Recognition of a helical surface on UPF0122 protein E7166_01410

An arginine, long and positively charged, stands among the leucines and isoleucines of this site on UPF0122 protein E7166_01410, from the Terrabacteria group. The binder is a 79-residue miniprotein that meets it with two helices. All structures and binding effects described here are computed, and none has been measured.

Target sequence: MDSNTKLILLYDYYGELLTDKQKIYFEDYYFNNLTLSEISENNSVSRSAVQKQLKDIEDKLTNYEQKLQIIKRNKQIEKLLNKIDDSKLKNEISKLL

Starting binder: MSEEELEERKLRRIARSIRAAIRGIIAILARSKASEKSREYAREILRLLREEPEFLEEEMSPILASLRPSARRPRRDSA

Predicted structure:
């Protein structure tokens, strides 16, 4: 999995833990394809300040998974769920997850 | 509200969601007529969900500790 794909996956699980400002920076860069220059202009800060903010966000998301391991656990759960042959049981559990 | 307080609230919501899933799976298994093999996979899922991250417990300990069942710790009968 490449670096951007890993970060987008981390954001899907842990992005809610970020501040609203951090979410906007991340989404502008990774989802809306804004350049560092465009983000810096929108926020009236230097390009290097935007780059540092993005790095801090990426480190924060990575640290959440290192400590919480929700992604690792959910992958293990998905493998077990796929082994359940009973479709009713599988569907009922899947709705809770 | 500070950033730390907002983050703590969001982490507590995640923990509550996991506990709700645990309770739901327990109820499903209690009434399930699926094969023993299928139910055993479901019990393993339940086991994985019950493994709480130590970070959540330590970072939120006063509030999370008050929400935890006391059954995990011996009651003090002499007090």
């Amino acid at each position: 999995m490449d670096s951007n794909t890993k970060l987008i996956l981390l954001y899907d699980y842990y992005g809610e833990l970020l501040t609203d400002k951090q979410k906007i920076y991340f989404e502008d860069y990774y989802f809306n394809n804004l350049t560092l220059s465009e983000i810096s202009e929108n926020n009236s800060v230097s390009r290097s300040a935007v780059q540092k903010q993005l790095k801090d966000i990426e480190d924060k998301l990575t640290n959440y998974e290192q400590k919480l391991q929700i992604i690792k656990r959910n992958k293990q759960i998905e493998k077990l769920l796929n082994k359940i042959d009973d479709s009713k049981l599988k569907n009922e559990i899947s709705k809770l997850l | 509200m500070s950033e730390e307080e907002l983050e703590e609230r969001k982490l507590r919501r995640i923990a509550r969601s996991i506990r709700a899933a645990i309770r739901g799976i327990i109820a499903i298994l209690a009434r399930s007529k699926a094969s023993e093999k299928s139910r055993e996979y479901a019990r393993e899922i339940l086991r994985l969900l019950r493994e709480e991250p130590e970070f959540l417990e330590e970072e939120m300990s006063p509030i999370l500790a008050s929400l935890r069942p006391s059954a995990r710790r011996p009651r003090r009968d002499s007090a």

The arginine is the target's Arg73. The binder's second helix runs past it and along target Ile77, Leu80 and Ile84, while the first reaches from target Leu17 to Ile93 and Leu96. Each trial alters three binder residues and is compared with the working design, the best so far.

The first trial, p.Glu3Asp + p.Ser38Asp + p.Glu59Leu, improves predicted binding and becomes the working design. In the second helix, Ser38 only grazes the target's Ile84–Asp86 loop. Asp38 packs against it and hydrogen-bonds to the backbone of Asp85 and Asp86, while binder Lys37 gains a salt bridge to Asp85, perhaps offsetting the closeness of the two acids. Asp3 still touches target Thr19, and Leu59 has no steady partner. The loop contacts are the likeliest source of the gain.

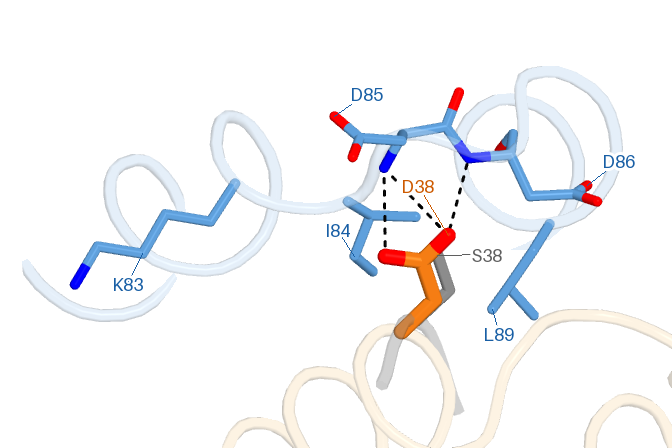
p.Ser38Asp beside target Ile84, Asp85 and Asp86, with the old side chain gray, the new one orange and target residues blue. Each close-up shows one of several predicted models, with close polar atoms joined by dashes; a bond that most other predictions lack is treated as absent in the text.

With p.Asp3Tyr + p.Leu11Phe + p.Ala42Tyr, predicted binding is greatly reduced, and no reliable complex emerges. The changes put rings where Asp3 meets target Thr19, Leu11 meets Leu17, and Ala42 lies just short of Ile84, Leu89 and Ile93. Tyrosine may be too large for that last space.

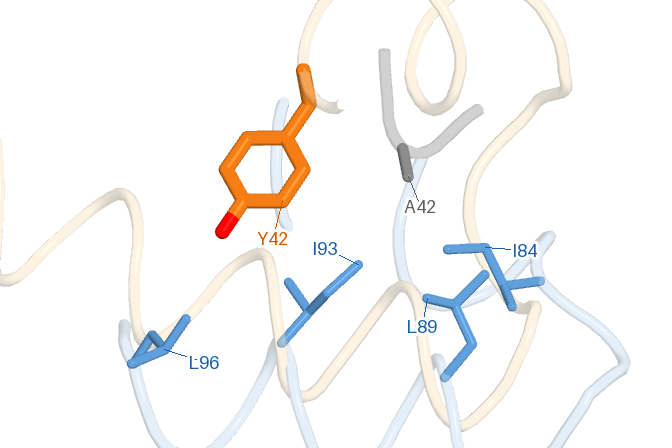
p.Ala42Tyr laid onto the earlier pose, near target Ile84, Leu89 and Ile93.

The combination p.Ile28Gln + p.Asp38Leu + p.Leu48Phe ranks far worse, with the binder's placement uncertain. Leucine cannot make the side-chain hydrogen bonds of Asp38, glutamine brings a polar group to target Ile93 and Leu96, and phenylalanine adds bulk beside target Ile77. Any of these could contribute.

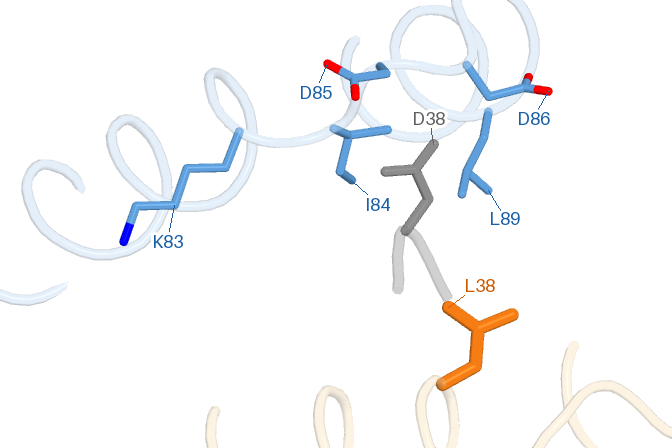
p.Asp38Leu laid onto the earlier pose, beside target Ile84, Asp85 and Asp86.

Next, p.Ile18Glu + p.Ala42Phe + p.Leu56Phe is predicted to be strongly deleterious. Glu18 gains a salt bridge to target Arg73, and Phe42 packs against Ile84, Leu89 and Ile93. However, binder Ala34 loses target Asp86 and Leu89, and Phe56 only brushes Leu68, on which leucine rests. The ring at 42 may wedge the surfaces apart.

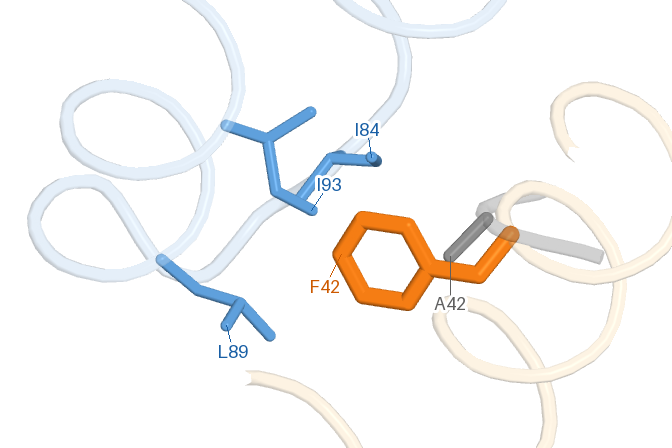
p.Ala42Phe against target Ile84, Leu89 and Ile93.

The changes p.Ser32Trp + p.Ile45Tyr + p.Phe55Gln sharply reduce predicted binding and leave no dependable model. Binder Ile45 sits against target Ile77, Leu80 and Leu81, a nonpolar patch that may not accommodate a ring and hydroxyl. Glutamine also removes the aromatic cover of target Lys67 and Leu68, and tryptophan greatly enlarges a loop residue near target Leu89.

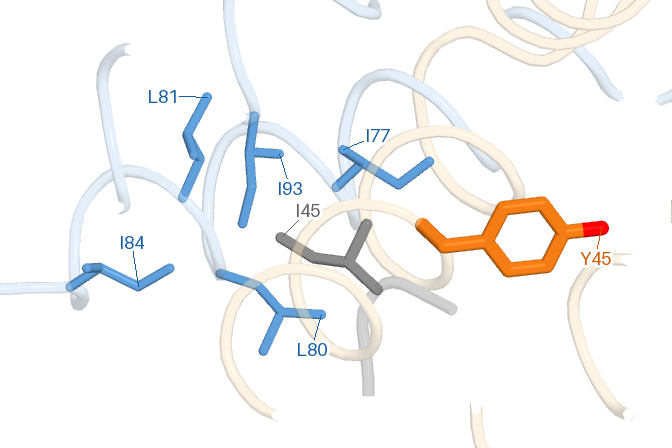
p.Ile45Tyr laid onto the earlier pose, near target Ile77, Leu80 and Leu81.

For p.Ala34Glu + p.Tyr41Pro + p.Glu44Trp, the ranking is far worse and the pose unresolved. Proline lacks a backbone NH and may distort the second helix where Tyr41 lies on target Lys83 and Ile84. Glu34 would bring an acid near target Asp86, and Trp44 a large ring to Leu80.

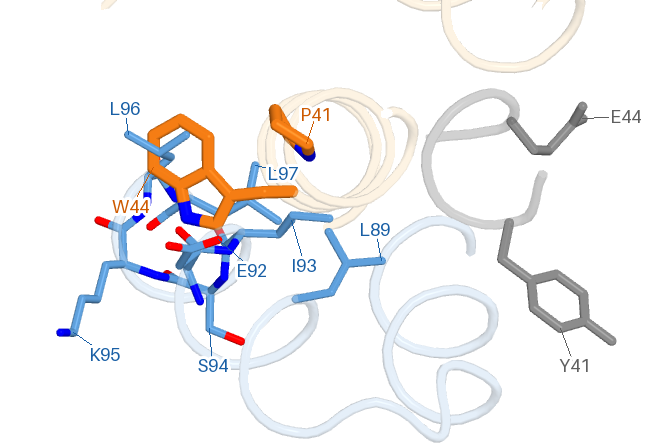
p.Tyr41Pro and p.Glu44Trp laid onto the earlier pose, with target Leu89 and Glu92 through Leu97 drawn.

Predicted binding after p.Glu7Tyr + p.Asp38Gly + p.Glu54Tyr is much reduced. Tyr7 touches target Leu17 in place of the hydrogen bond from Glu7 to Tyr64. Gly38 hardly reaches the target loop, and binder Lys37 loses its salt bridge to Asp85. Position 54 makes no steady contact either way, so the loss of polar links at both ends is a plausible cause.

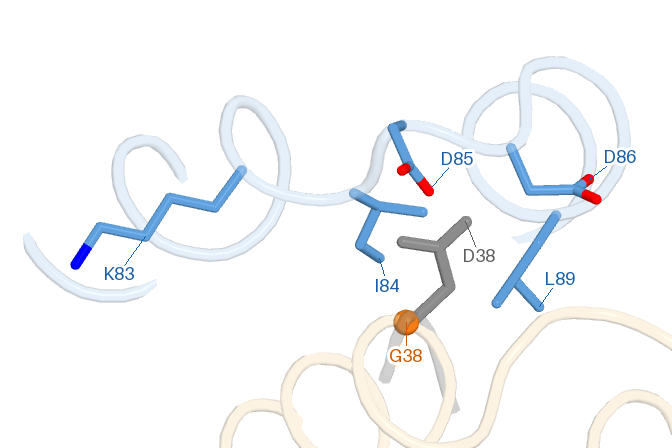
p.Asp38Gly beside target Ile84, Asp85, Asp86 and Leu89.

The trial p.Ile14Val + p.Ile25Thr + p.Leu29Phe ranks far worse and yields no trustworthy pose. In the first helix, valine shortens the residue touching target Leu17, threonine offers less nonpolar surface to Ile93, and phenylalanine adds bulk near Leu89. The binder's own helix packing might also suffer.

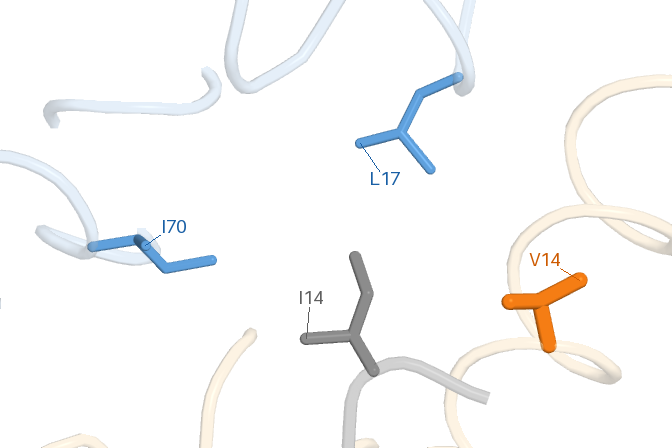
p.Ile14Val laid onto the earlier pose, near target Leu17 and Ile70.

Introducing p.Leu11Ile + p.Ile14Asn + p.Glu44Tyr is predicted to be highly deleterious, with no settled placement. Binder Leu11 and Ile14 both cover target Leu17, so altering the branching of one and making the other polar may spoil that patch. The effect of tyrosine beside target Leu80 cannot be separated out.

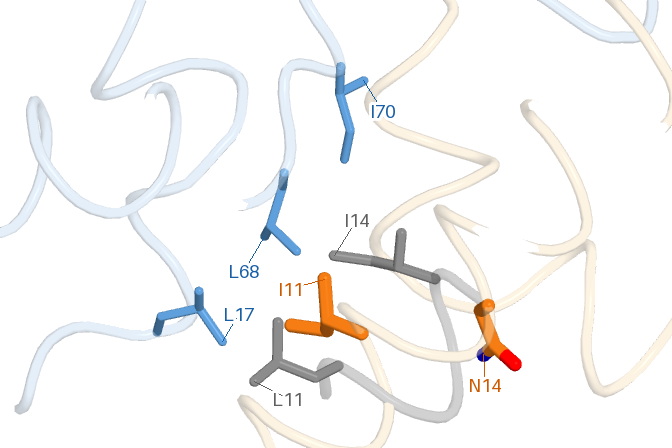
p.Leu11Ile and p.Ile14Asn with target Leu17, Leu68 and Ile70.

With p.Glu7Met + p.Asp38Lys + p.Leu48Glu, the design ranks far worse and its position is uncertain. Methionine gives up the carboxylate that bonds to target Tyr64, and Glu48 puts charge beside target Ile77. Lys38 might seem to suit the acidic target loop, but it cannot accept hydrogen bonds from the backbone as aspartate can.

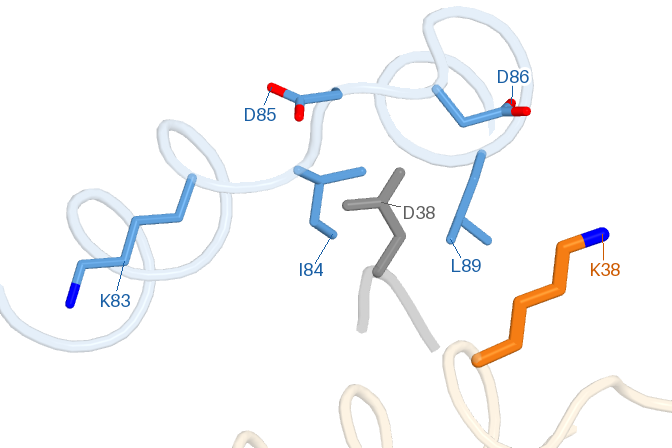
p.Asp38Lys laid onto the earlier pose, beside target Ile84, Asp85 and Asp86.

The set p.Ile18Thr + p.Tyr41Leu + p.Pro53Val is predicted to be beneficial and is carried forward. Leu41 keeps the tyrosine's contacts with target Lys83 and Ile84, whereas Thr18 and Val53 make no steady contact. Elsewhere, binder Lys37 gains a hydrogen bond to the backbone of Lys83, the backbone of Leu48 bonds to Arg73, and Glu51 packs against that arginine, although Phe55 loses target Lys67. A smaller residue at 41 and the removal of a proline may let the second helix seat better.

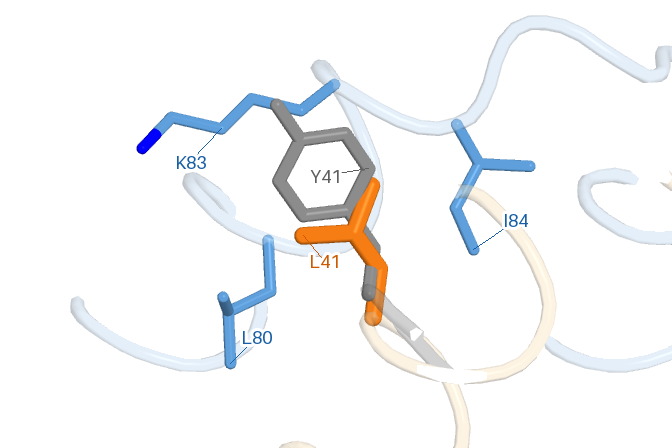
p.Tyr41Leu against target Leu80, Lys83 and Ile84.

Against this new working design, p.Ile14Phe + p.Leu29Val + p.Leu49Tyr ranks worse. Phe14 reaches target Glu16, Leu17 and Ile70, and Tyr49 retains Ile77 and Leu97. Val29 loses a marginal contact with target Leu89, and binder Ile25 comes off Ile93, suggesting that the first helix shifts.

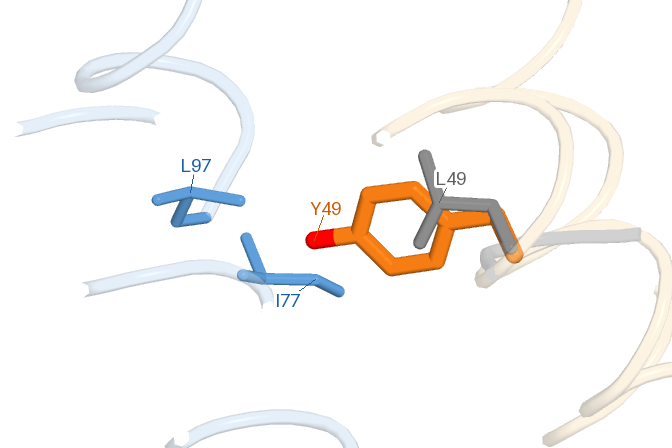
p.Leu49Tyr beside target Ile77 and Leu97.

The changes p.Ala21Lys + p.Glu44Gln + p.Glu52Gln leave predicted binding essentially unchanged and are not kept. Lys21 extends from target Leu96 to Leu97, which binder Leu49 gives up, and Gln44 stays on target Leu80. Gln52 still packs against target Ile70 and Arg73 without the salt bridge, so that charge pair appears dispensable.

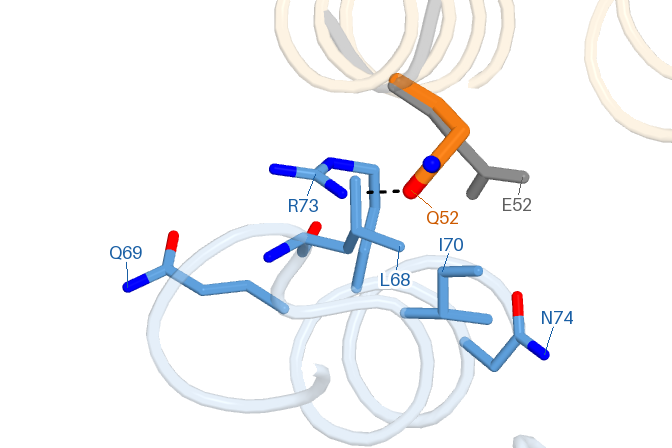
p.Glu52Gln beside target Ile70 and Arg73.

For p.Ile25His + p.Leu49Phe + p.Leu56Phe, predicted binding is greatly reduced. His25 adds target Leu96 to its contact with Ile93, and Phe56 stays on Leu68. Phe49 now reaches target Arg73, which loses its hydrogen bond to binder Leu48 and its salt bridge to Glu51. The ring may displace the arginine, though a polar histidine against nonpolar residues could also be costly.

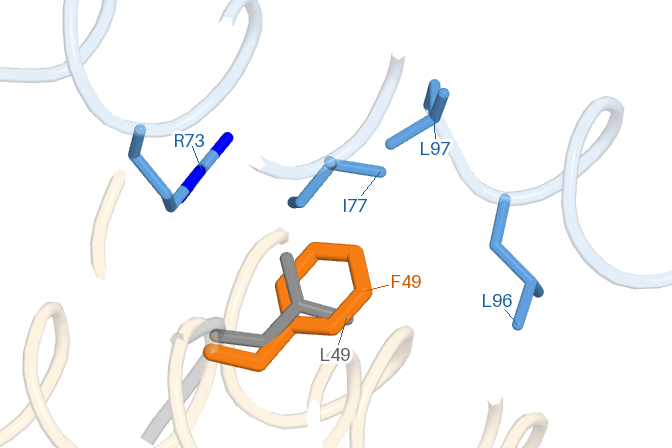
p.Leu49Phe among target Arg73, Ile77, Leu96 and Leu97.

The trial p.Glu7Lys + p.Lys10His + p.Lys37Asn is predicted to be deleterious. Lys7 loses the bond to target Tyr64 and sits near the like charge of Lys60. His10 packs on target Glu16 and Leu17 but lacks the lysine's backbone bonds to Glu16 and Leu18. Asn37 releases target Lys83 and Asp85. Each change removes a polar link, and the losses may add up.

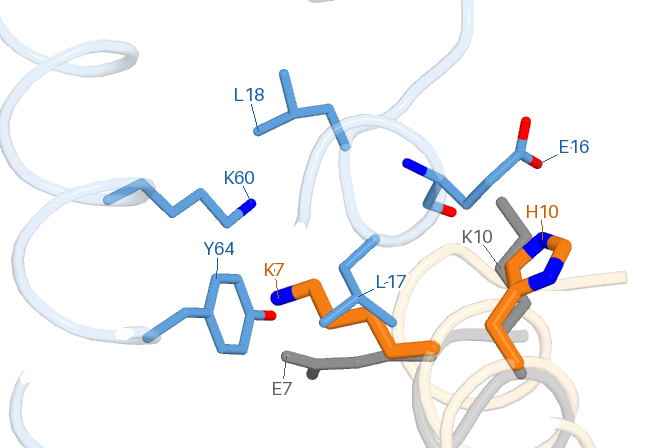
p.Lys10His and p.Glu7Lys near target Glu16, Leu17, Leu18, Lys60 and Tyr64.

After p.Ala42Glu + p.Glu44Thr + p.Leu59His, the design ranks far worse. Glu42 presses a charge against target Leu89 and Ile93, and binder Ala34 loses Asp86 and Leu89, as it does with Phe42, again suggesting crowding. Thr44 keeps target Leu80. Leu59, which in the working design now touches target Tyr64 and Leu68, retains only Leu68 as histidine.

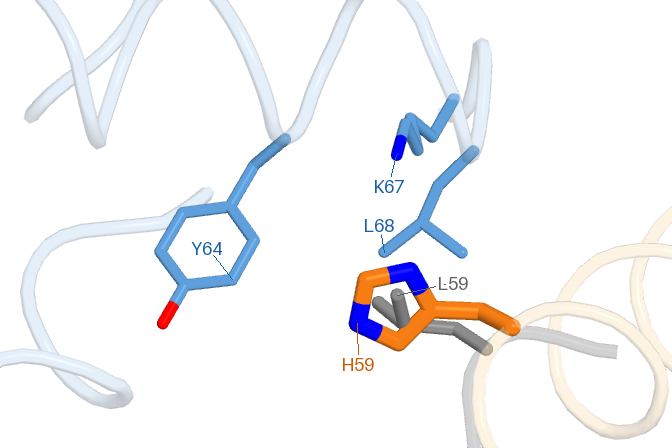
p.Leu59His beside target Tyr64, Lys67 and Leu68.

The combination p.Ala21Leu + p.Asp38Asn + p.Glu52Lys is predicted to be about neutral, so the working design stands. Asn38 still bonds to the backbone of target Asp85 and adds a bond to its side chain, suggesting that shape and hydrogen bonding matter more than charge. Leu21 reaches target Leu97 as binder Leu49 leaves it. Lys52 packs on target Ile70 and Arg73 despite the reversed charge.

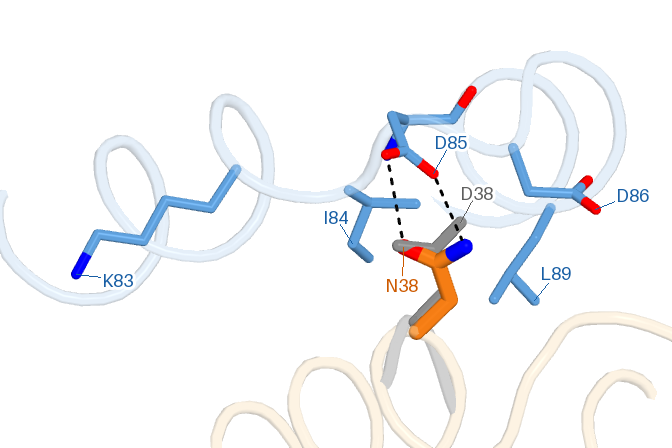
p.Asp38Asn beside target Ile84, Asp85 and Asp86.

With p.Lys10Phe + p.Leu11Phe + p.Lys37Glu, predicted binding is roughly unchanged, and nothing is adopted. Phe10 trades backbone bonds for packing on target Tyr14, Glu16, Leu17 and Ile70, while Phe11 moves from Leu17 to Leu68. Glu37 leaves the target loop, and target Arg73 loses its bonds to binder Leu48 and Glu51. The new packing and a salt bridge from binder Asp3 to target Lys60 may compensate.

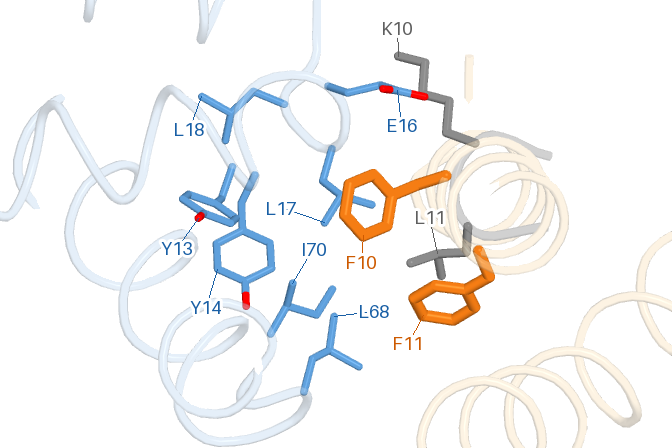
p.Lys10Phe and p.Leu11Phe among target Tyr14, Glu16, Leu17, Leu68 and Ile70.

The changes p.Arg31Met + p.Leu48Asn + p.Glu51Tyr reduce predicted binding. Asn48 still touches target Arg73 and Ile77 but loses Gln76 and the backbone bond to the arginine. Tyr51 forfeits the salt bridge to Arg73, and Met31 drops a faint contact with target Glu92. Poorer packing around the arginine is a likely explanation.

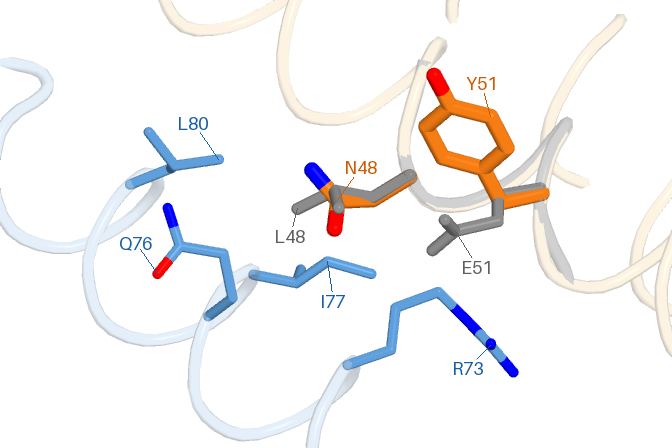
p.Leu48Asn and p.Glu51Tyr near target Arg73, Gln76 and Ile77.

The best design carries p.Glu3Asp + p.Ile18Thr + p.Ser38Asp + p.Tyr41Leu + p.Pro53Val + p.Glu59Leu. It ranks far better than the start, and its interface is modelled with confidence.

Final binder: MSDEELEERKLRRIARSTRAAIRGIIAILARSKASEKDRELAREILRLLREEVEFLEELMSPILASLRPSARRPRRDSA

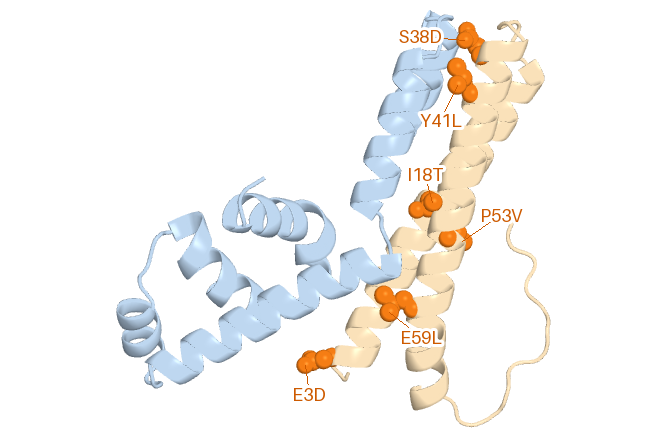
The final complex, with the target pale blue, the binder pale orange and side chains that differ from the start as orange spheres.

Because the changes come in groups, the preferences of single positions remain inferences. The predictions favor an aliphatic core: binder Leu41, Ile45, Leu48 and Leu49 along target Ile77, Leu80 and Ile84, with binder Ile25 and Ile28 facing Ile93 and Leu96, and Leu56 and Leu59 covering Leu68. Around it they favor a short hydrogen-bonding residue, aspartate or asparagine, at binder position 38 and Glu7 against target Tyr64. Binder Lys10, Lys37 and Glu51 supply further polar links, which new packing elsewhere may be able to replace. Binder positions 21 and 52 appear tolerant.

The predictions disfavor anything bulky or charged in place of binder Ala42, rings at 45, 48, 49 or 56, polar replacements in the core, and proline at 41. On this target, close-fitting side chains tend to fare better in the models than larger ones that merely touch more residues.